# Side chains at a nanobody interface

The target was a universal stress protein from a Syntrophomonadaceae bacterium.

Target sequence: MLKKIMVAYDEHLGAVKALDLAIEIAKSVGGEIYIVSAYMTIDNPSRHAFLETLQAEAAERVLREGITVYTKLQAGGKVLGETLVRNAEDLLVDLVVIGTHNRGAIGKIMFGSVSDYVVRNVKCPVLIVK

Starting nanobody, numbered sequentially rather than by an antibody scheme: QVQLQESGGGLVQPGGSLRLSCAASGSTISGYEMGWYRQAPGKQREPVAISTPGGRTAYAEPVKGRFTISRDNAQNKVYLQMNSLKPEDTAVYYCWLRDYNTVEPSWGQGTQVTVSS

Backbone model:
């Protein structure tokens, strides 16, 4: 049922919390995790290399729990949320887990433009991690 | 369309070493994510290691520090070097390759590793 779990992943704290929750869910349902990161095609090679390193570190956290993990680092257009939605569709994932990027200067957790786009456009269940 | 064939399994004493090979045909391994799983008798399949397209590696807790995944793009092979083997490492080892355009990885048929006195 929730066998294929996608985590939208980058360096922000919300993404780390999203991964932690995805790990707990995957343990419960015997699921597998897809760590998906997107970057803009015009970003320099430093961004690609940085995200690849982050994905390997995240994948090791998942592997240490005995959970099947795959990574995907996807170049996309200017709308990174669109890239993530397309990846969720292409991978036929059952659940997208995504964190919030904004901690809020006024003490509120707010959606970033990427998570807002994903919530509004992905067809499978979405779990937002504050 | 990609075909994977593992080799290099066998019987080894505790503390010994083996190197597993996975030969790919029908596609290059360059640029694809690859990895190894294992399945011990009576247990579910568990992940062992992954190699990202850029060459970063990650390992499951029971094998970290003892196993090393690597690739040879010229020979179109991926390897798993297994050192300091323990009876708990006894399993059928499967390699896999994932094209980012496919939903499921391609799998090999497996090679048996047995660690016993």

Every structure and every effect on binding described here came from a computer model's assessment of the interface, not from measurement.

## CDR3 and the target's strands

The first variant made two replacements in the binder, Met34Val in CDR1 and Arg98Trp in CDR3. Met34 had no stable contact with the target, while Arg98 lay against target Tyr70 and hydrogen-bonded to the backbone of Thr71. The modelled interface improved, and this variant became the template, the design on which further replacements were made and against which they were judged. Val34 also stayed clear of the target, but Trp98 rested against target Tyr34, Tyr70, Lys72 and Leu91. Binder Tyr100 took over the bond to Thr71, and the backbone of binder Val103 bonded to target Lys4. A broad indole ring plausibly suited this aromatic and aliphatic patch, although Val34 may have contributed indirectly.

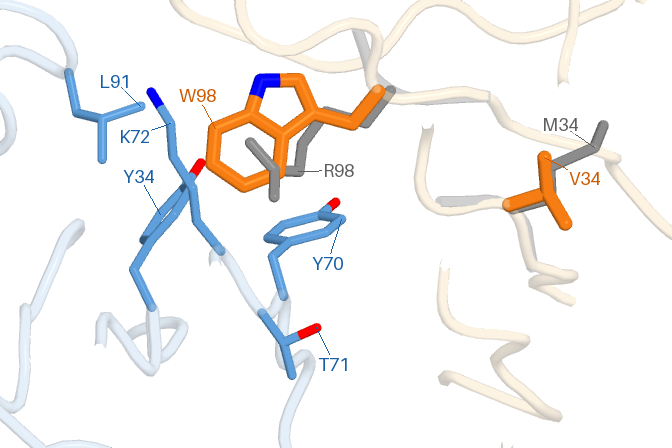
Arg98Trp and Met34Val are shown with target Tyr34, Tyr70, Thr71, Lys72 and Leu91, with old side chains gray, new ones orange and target residues blue. The close-ups each come from a single predicted structure, whose polar contacts are dashed; a bond that most other predictions lack is treated as absent in the text.

Trp98Phe put a smaller aromatic ring on that same patch. The modelled interface deteriorated sharply, and Trp98 stayed. The model could no longer place the binder with confidence. Aromatic character alone was evidently insufficient, perhaps because a single ring could not span the surface that the indole covered.

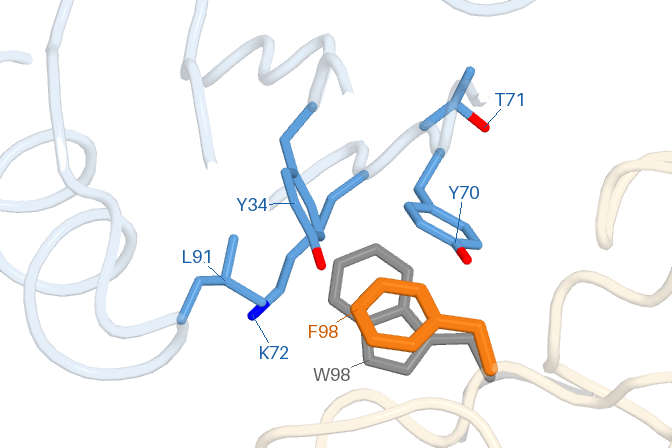
Trp98Phe is shown with target Tyr34, Tyr70, Lys72 and Leu91.

Further along CDR3, Thr102Val was paired with Pro105Leu. Thr102 had only grazed target Leu91, and Pro105 had rested on target Tyr70. A large deterioration of the modelled interface followed, and both were dropped. No reliable binding position emerged. Losing either a hydroxyl or proline's compact shape might have disturbed the loop, but the effects could not be separated.

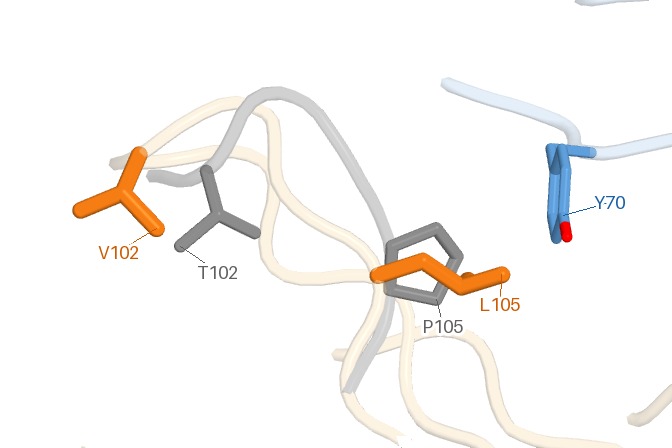
Pro105Leu and Thr102Val are overlaid on the template's pose beside target Tyr70.

## The CDR2 tip and the surrounding loops

Pro53Leu changed a CDR2 residue that made only slight contact with target Glu52. The modelled interface deteriorated, so the template was retained. Leu53 found no lasting partner, and binder Tyr59 and Lys64 lost, respectively, a backbone hydrogen bond and packing with target Glu60. The loop may have shifted, though the contacts did not reveal why.

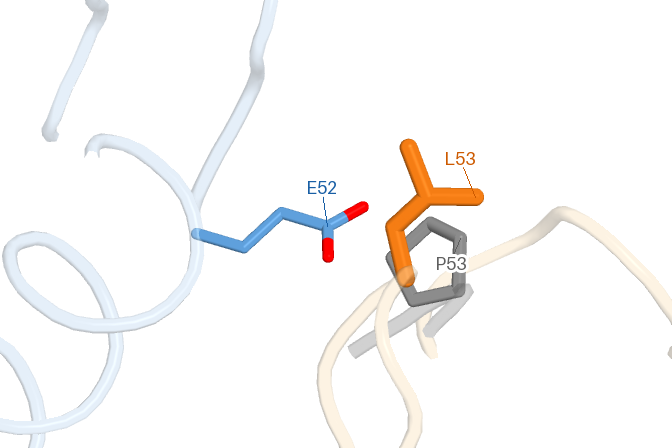
Pro53Leu is shown with target Glu52.

Another variant combined Pro53Gln with Pro105Asn, removing the prolines beside target Glu52 and on target Tyr70. Here the modelled interface improved, and both replacements entered the template. Gln53 brushed target Thr71, Lys72 and Leu73, while Asn105 kept the packing on Tyr70 and added a hydrogen bond to it. Binder Arg56 gained a salt bridge with target Glu52 and a bond to the backbone of Ala49, and binder Val103 settled on target Leu91. Some packing was lost, between binder Glu33, Pro47 and Arg56 and target Thr71, Ile67 and Thr53, respectively. The new polar contacts probably outweighed those losses, but neither replacement could be credited alone.

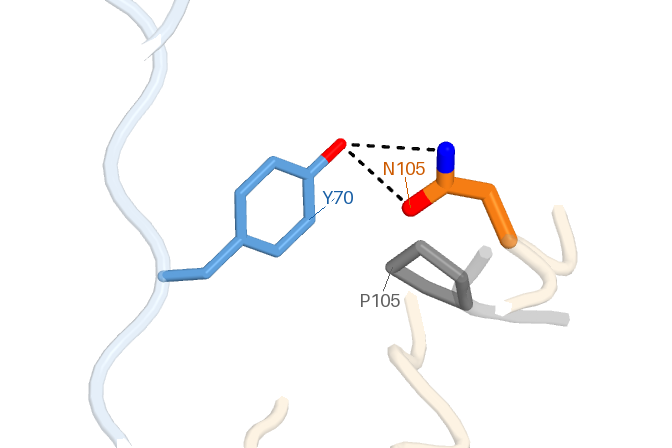
Pro105Asn is shown with target Tyr70.

Glu33Phe in CDR1 was tested with Ala58Ser in CDR2. Glu33 had lain against target Tyr70 and hydrogen-bonded to both the backbone and side chain of Thr71, while Ala58 sat against target Ala59 and Glu60. The modelled interface deteriorated severely, and the pair was discarded. The binder's placement became uncertain. Phenylalanine's side chain could not supply the bonds to Thr71, a plausible cause, although serine's added polarity might also have mattered.

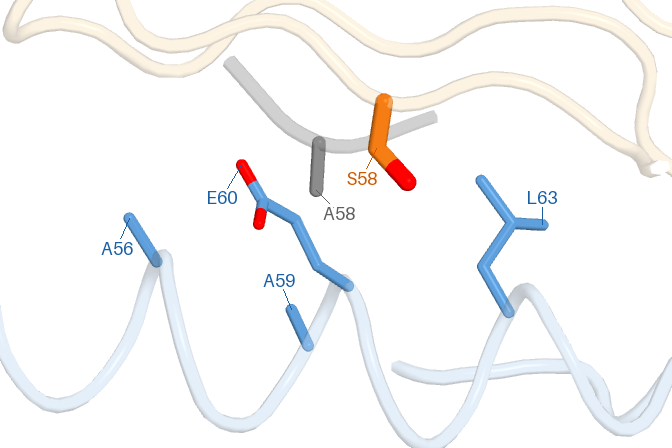
Ala58Ser is shown with target Ala56, Ala59, Glu60 and Leu63.

Trp98Leu with Tyr100Trp moved the indole along CDR3. In the template, Trp98 covered target Tyr34, Tyr70 and Leu91, and Tyr100 leaned on target Lys72. This caused a large deterioration of the modelled interface, and neither was kept. Leu98 reached only Tyr70, whereas Trp100 spread over target Tyr34, Val36, Lys72, Asn87 and Leu91. Some packing appeared elsewhere, but binder Arg56 lost its salt bridge to target Glu52 and its bond to Ala49. The wider reach of Trp100 apparently failed to compensate for these losses and the smaller side chain at 98.

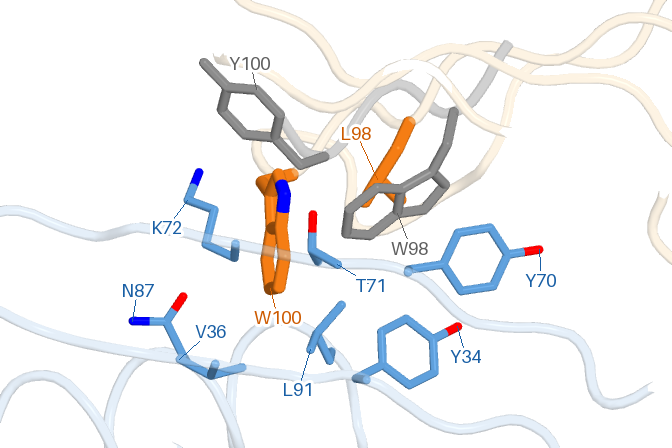
Tyr100Trp and Trp98Leu are shown with target Tyr34, Val36, Tyr70, Lys72, Asn87 and Leu91.

## CDR2 and the target's helix

Ile50Met and Gly54Asn both lay in CDR2, where Ile50 rested on target Leu63 and Gly54 skimmed target Glu52. The modelled interface deteriorated markedly, leaving the template unchanged. Met50 touched target Ala59 as well as Leu63, and Asn54 lay against Glu52 and hydrogen-bonded to it. However, binder Arg56 again lost its links to Glu52 and Ala49, and binder Lys64 came close to the like-charged target Arg64. Asn54 may have competed with Arg56, illustrating how a new contact could cost an existing one.

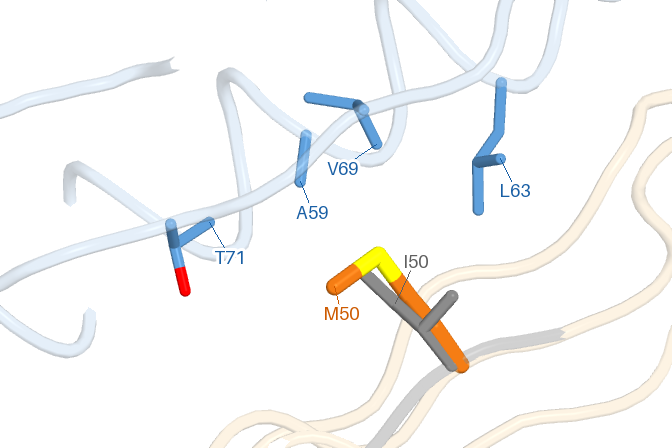
Ile50Met is shown with target Ala59, Leu63, Val69 and Thr71.

Ile50Asn came with Thr52Asp, changing the binder's contact with target Leu63 and a threonine that just reached target Thr71. The result was a steep deterioration of the modelled interface, and the pair was set aside. No dependable arrangement was predicted. An amide would be a poor partner for leucine, and aspartate may have been repelled by target Glu52. Either could have been responsible.

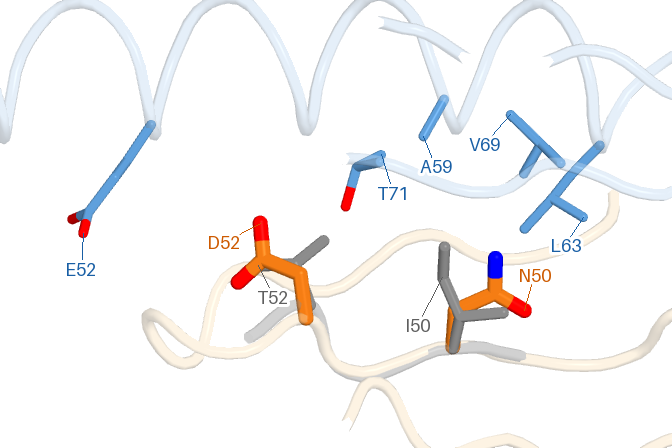
Ile50Asn and Thr52Asp are overlaid on the template's pose with target Glu52, Ala59, Leu63 and Thr71.

Ala58Phe was combined with Asn105Leu. Ala58 had fitted against target Ala59 and Glu60, and Asn105 had both touched and hydrogen-bonded to target Tyr70. The modelled interface deteriorated greatly, so neither was adopted. The model found no convincing way to dock this binder. Phenylalanine might have crowded the helix, while leucine lacked the amide that had engaged Tyr70.

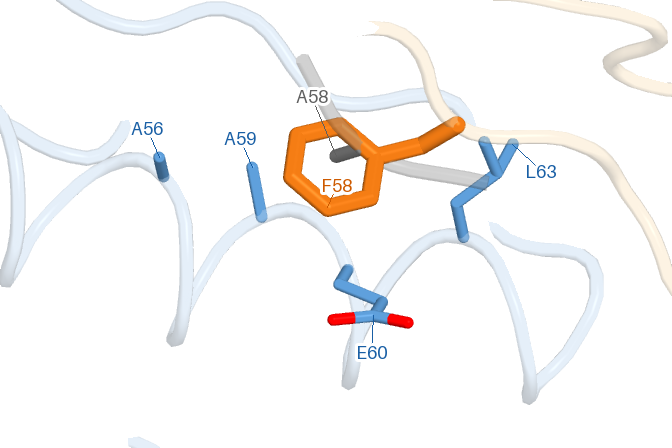
Ala58Phe is shown with target Ala56, Ala59, Glu60 and Leu63.

Arg56His accompanied Asn105Lys. Arg56 had lain along target Glu52 and Ala56, forming a salt bridge with Glu52 and a bond to the backbone of Ala49, while Asn105 engaged target Tyr70. Again the modelled interface deteriorated heavily, and the template stood. No trustworthy complex was obtained. Histidine, shorter and mostly neutral, probably could not replace arginine's salt bridge, and lysine may have fitted poorly beside Tyr70.

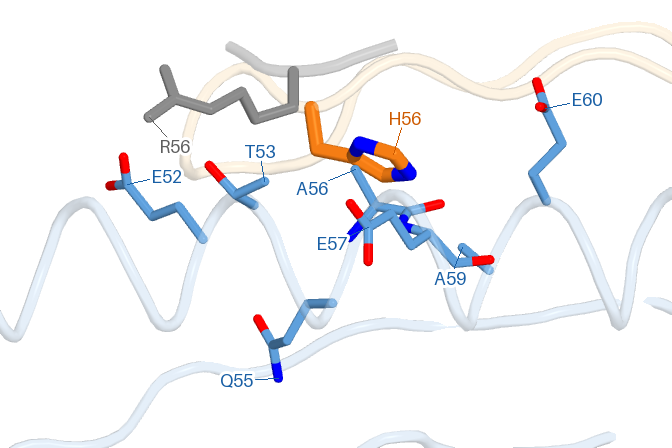
Arg56His is overlaid on the template's pose with target Glu52, Thr53, Ala56 and Glu60.

## Contacts around target Lys72 and Glu60

Thr52Val was paired with Tyr100Lys. Thr52 had made glancing contact with target Thr71, and Tyr100 had lain against target Lys72. The modelled interface underwent a large deterioration, and both were rejected. The binder had no well-defined position. Lys100 would have brought a positive charge toward Lys72 while removing a ring, though the loss of the Thr52 hydroxyl could not be excluded as a cause.

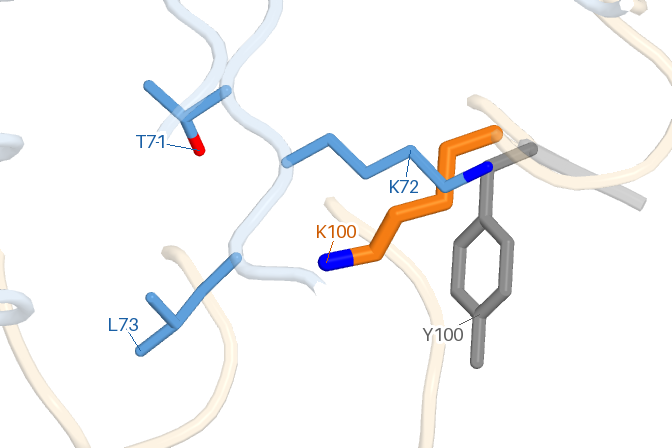
Tyr100Lys is overlaid on the template's pose with target Thr71, Lys72 and Leu73.

Tyr100Gln, on its own, offered target Lys72 a neutral amide in place of the ring. The modelled interface deteriorated drastically, and Tyr100 remained. Once more the docking was unreliable. Since glutamine carried no charge, repulsion could not explain this result. More likely, the tyrosine ring provided a useful flat surface for the lysine's long side chain.

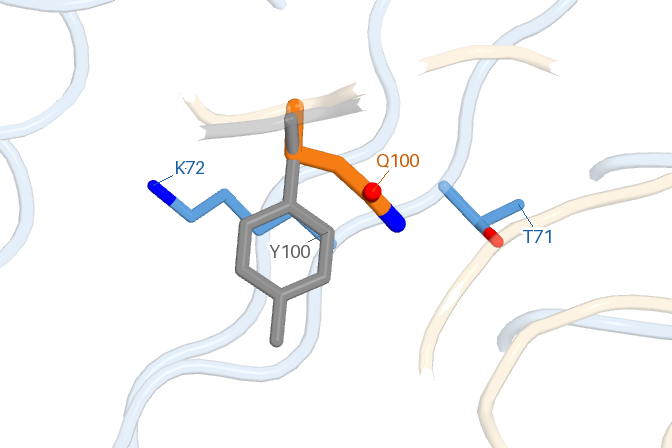
Tyr100Gln is overlaid on the template's pose with target Thr71 and Lys72.

Tyr59Asp altered a CDR2 residue whose backbone hydrogen-bonded to target Glu60. A major deterioration of the modelled interface ruled it out. The model did not settle on a credible complex. Although aspartate retained the same backbone atoms, its charge may have repelled Glu60, or the missing ring may have left that stretch of the binder less well supported.

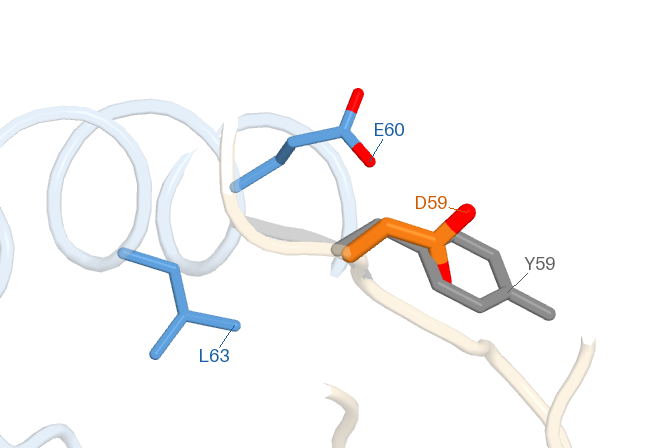
Tyr59Asp is overlaid on the template's pose with target Glu60 and Leu63.

Ala58Lys lengthened the binder side chain that sat against target Ala59 and Glu60. The modelled interface deteriorated sharply, and alanine was kept. No secure placement was found, despite the potential attraction between lysine and Glu60. The space against the helix was probably too tight for a long, charged residue.

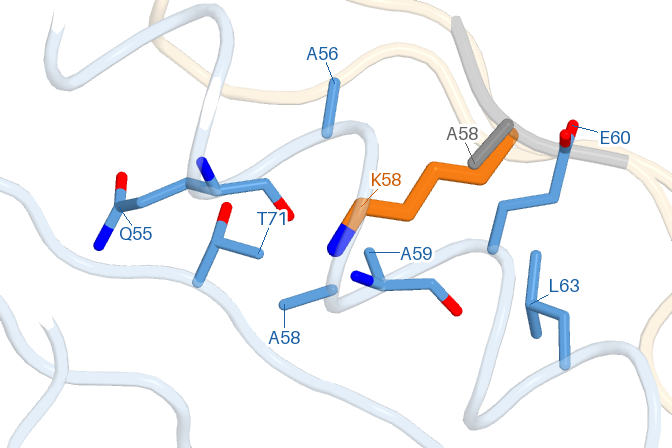
Ala58Lys is shown with target Ala56, Ala59, Glu60 and Leu63.

## CDR1 and the strand around target Thr71

Glu33Gln exchanged a carboxylate for an amide at the residue that lay on target Tyr70 and bonded to the backbone and side chain of Thr71. The modelled interface improved, making this variant the template. Gln33 no longer packed against Tyr70, but it kept the bonds to Thr71 and added one to the backbone of target Val69. Binder Tyr37 also gained a hydrogen bond to target Thr68. An amide could both donate and accept hydrogen bonds, which likely matched the strand's backbone better than a charged acceptor did.

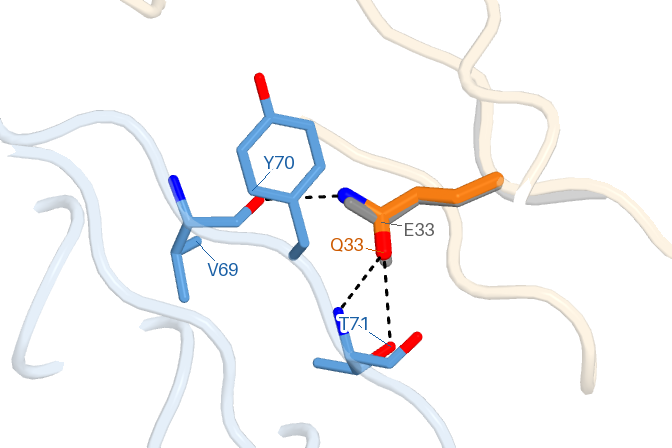
Glu33Gln is shown with target Val69, Tyr70 and Thr71.

Gln33Pro was tried with Trp98Tyr, changing the residue bonded to target Val69 and Thr71 and the ring covering target Tyr34, Tyr70 and Leu91. The modelled interface deteriorated substantially, and the template was retained. Tyr98 reached the same partners as tryptophan, but Pro33 merely grazed Thr71. Binder Tyr37 lost its bond to target Thr68, while binder Gln53 gained one to the backbone of target Leu73. The missing bonds at 33 offered a likely explanation, although the smaller ring at 98 may also have contributed.

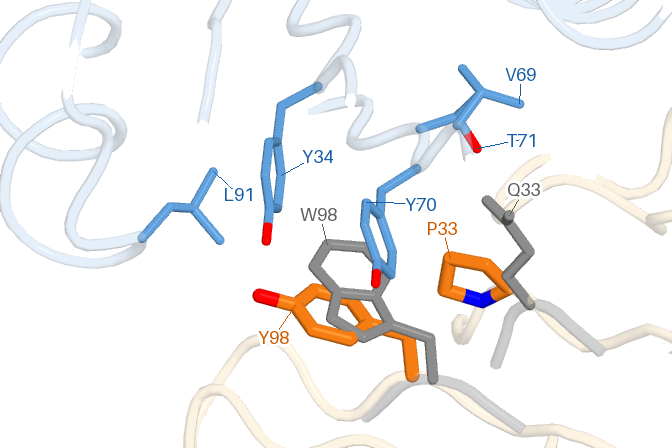
Trp98Tyr and Gln33Pro are shown with target Tyr34, Val69, Tyr70, Thr71 and Leu91.

Gln33Ile was combined with Trp96Val in CDR3. Gln33 had bonded to target Val69 and Thr71, and Trp96 had rested on target Tyr70. The modelled interface deteriorated severely, and neither replacement was carried forward. The binder could not be placed reliably. Isoleucine offered no side-chain hydrogen bonds and valine offered much less surface to Tyr70, so both losses could have mattered.

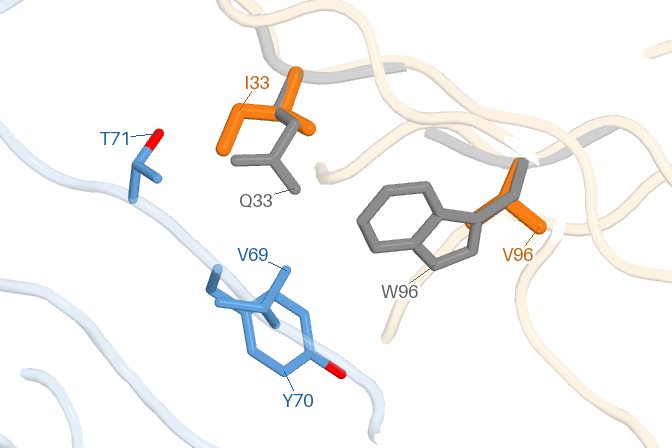
Gln33Ile and Trp96Val are overlaid on the template's pose with target Val69, Tyr70 and Thr71.

## The interface as a whole

The best design carried Glu33Gln, Met34Val, Pro53Gln, Arg98Trp and Pro105Asn. Its modelled interface was greatly improved over the start and was predicted with confidence.

Final sequence: QVQLQESGGGLVQPGGSLRLSCAASGSTISGYQVGWYRQAPGKQREPVAISTQGGRTAYAEPVKGRFTISRDNAQNKVYLQMNSLKPEDTAVYYCWLWDYNTVENSWGQGTQVTVSS

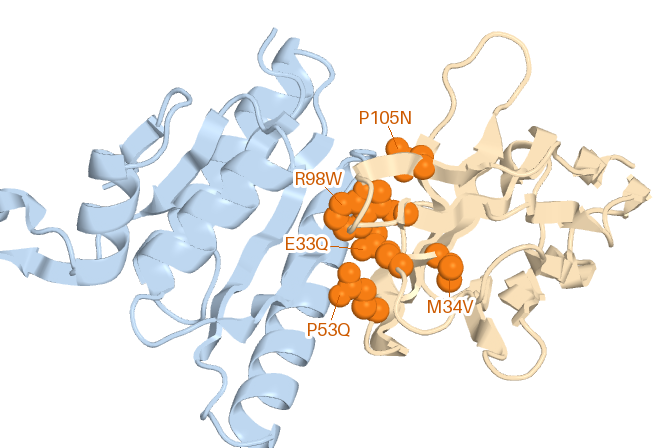
The whole final complex is shown with the target pale blue, the binder pale orange and the side chains that differ from the start as orange spheres.

On the target's strands, the predictions favored aromatic packing bordered by neutral hydrogen-bonding groups. Binder Trp96 and Trp98 rested on target Tyr70, with Trp98 extending to Tyr34 and Leu91. Binder Tyr100 lay against target Lys72, and binder Val103 against target Leu91. Among the binder's polar residues, Gln33 engaged target Val69 and Thr71, Tyr37 engaged target Thr68, and Asn105 engaged target Tyr70. Single replacements gave the firmest support to Gln33, Trp98 and Tyr100.

Along the helix, the predictions favored a close fit and complementary charges. Binder Pro47 and Ile50 supplied nonpolar surface for target Leu63, small Ala58 fitted against the helix, and Tyr59 bonded through its backbone to target Glu60. Binder Arg56, Glu61 and Lys64 formed salt bridges with target Glu52, Arg64 and Glu60, respectively.

In the binder, the predictions argued against a smaller ring at 98, losing the ring at 100, a long side chain at 58, aspartate at 59 and leucine at 53. With less certainty, because the replacements came in pairs, they also discouraged nonpolar residues at 33, leucine or lysine at 105, and added contacts that came at the expense of the Arg56 salt bridge.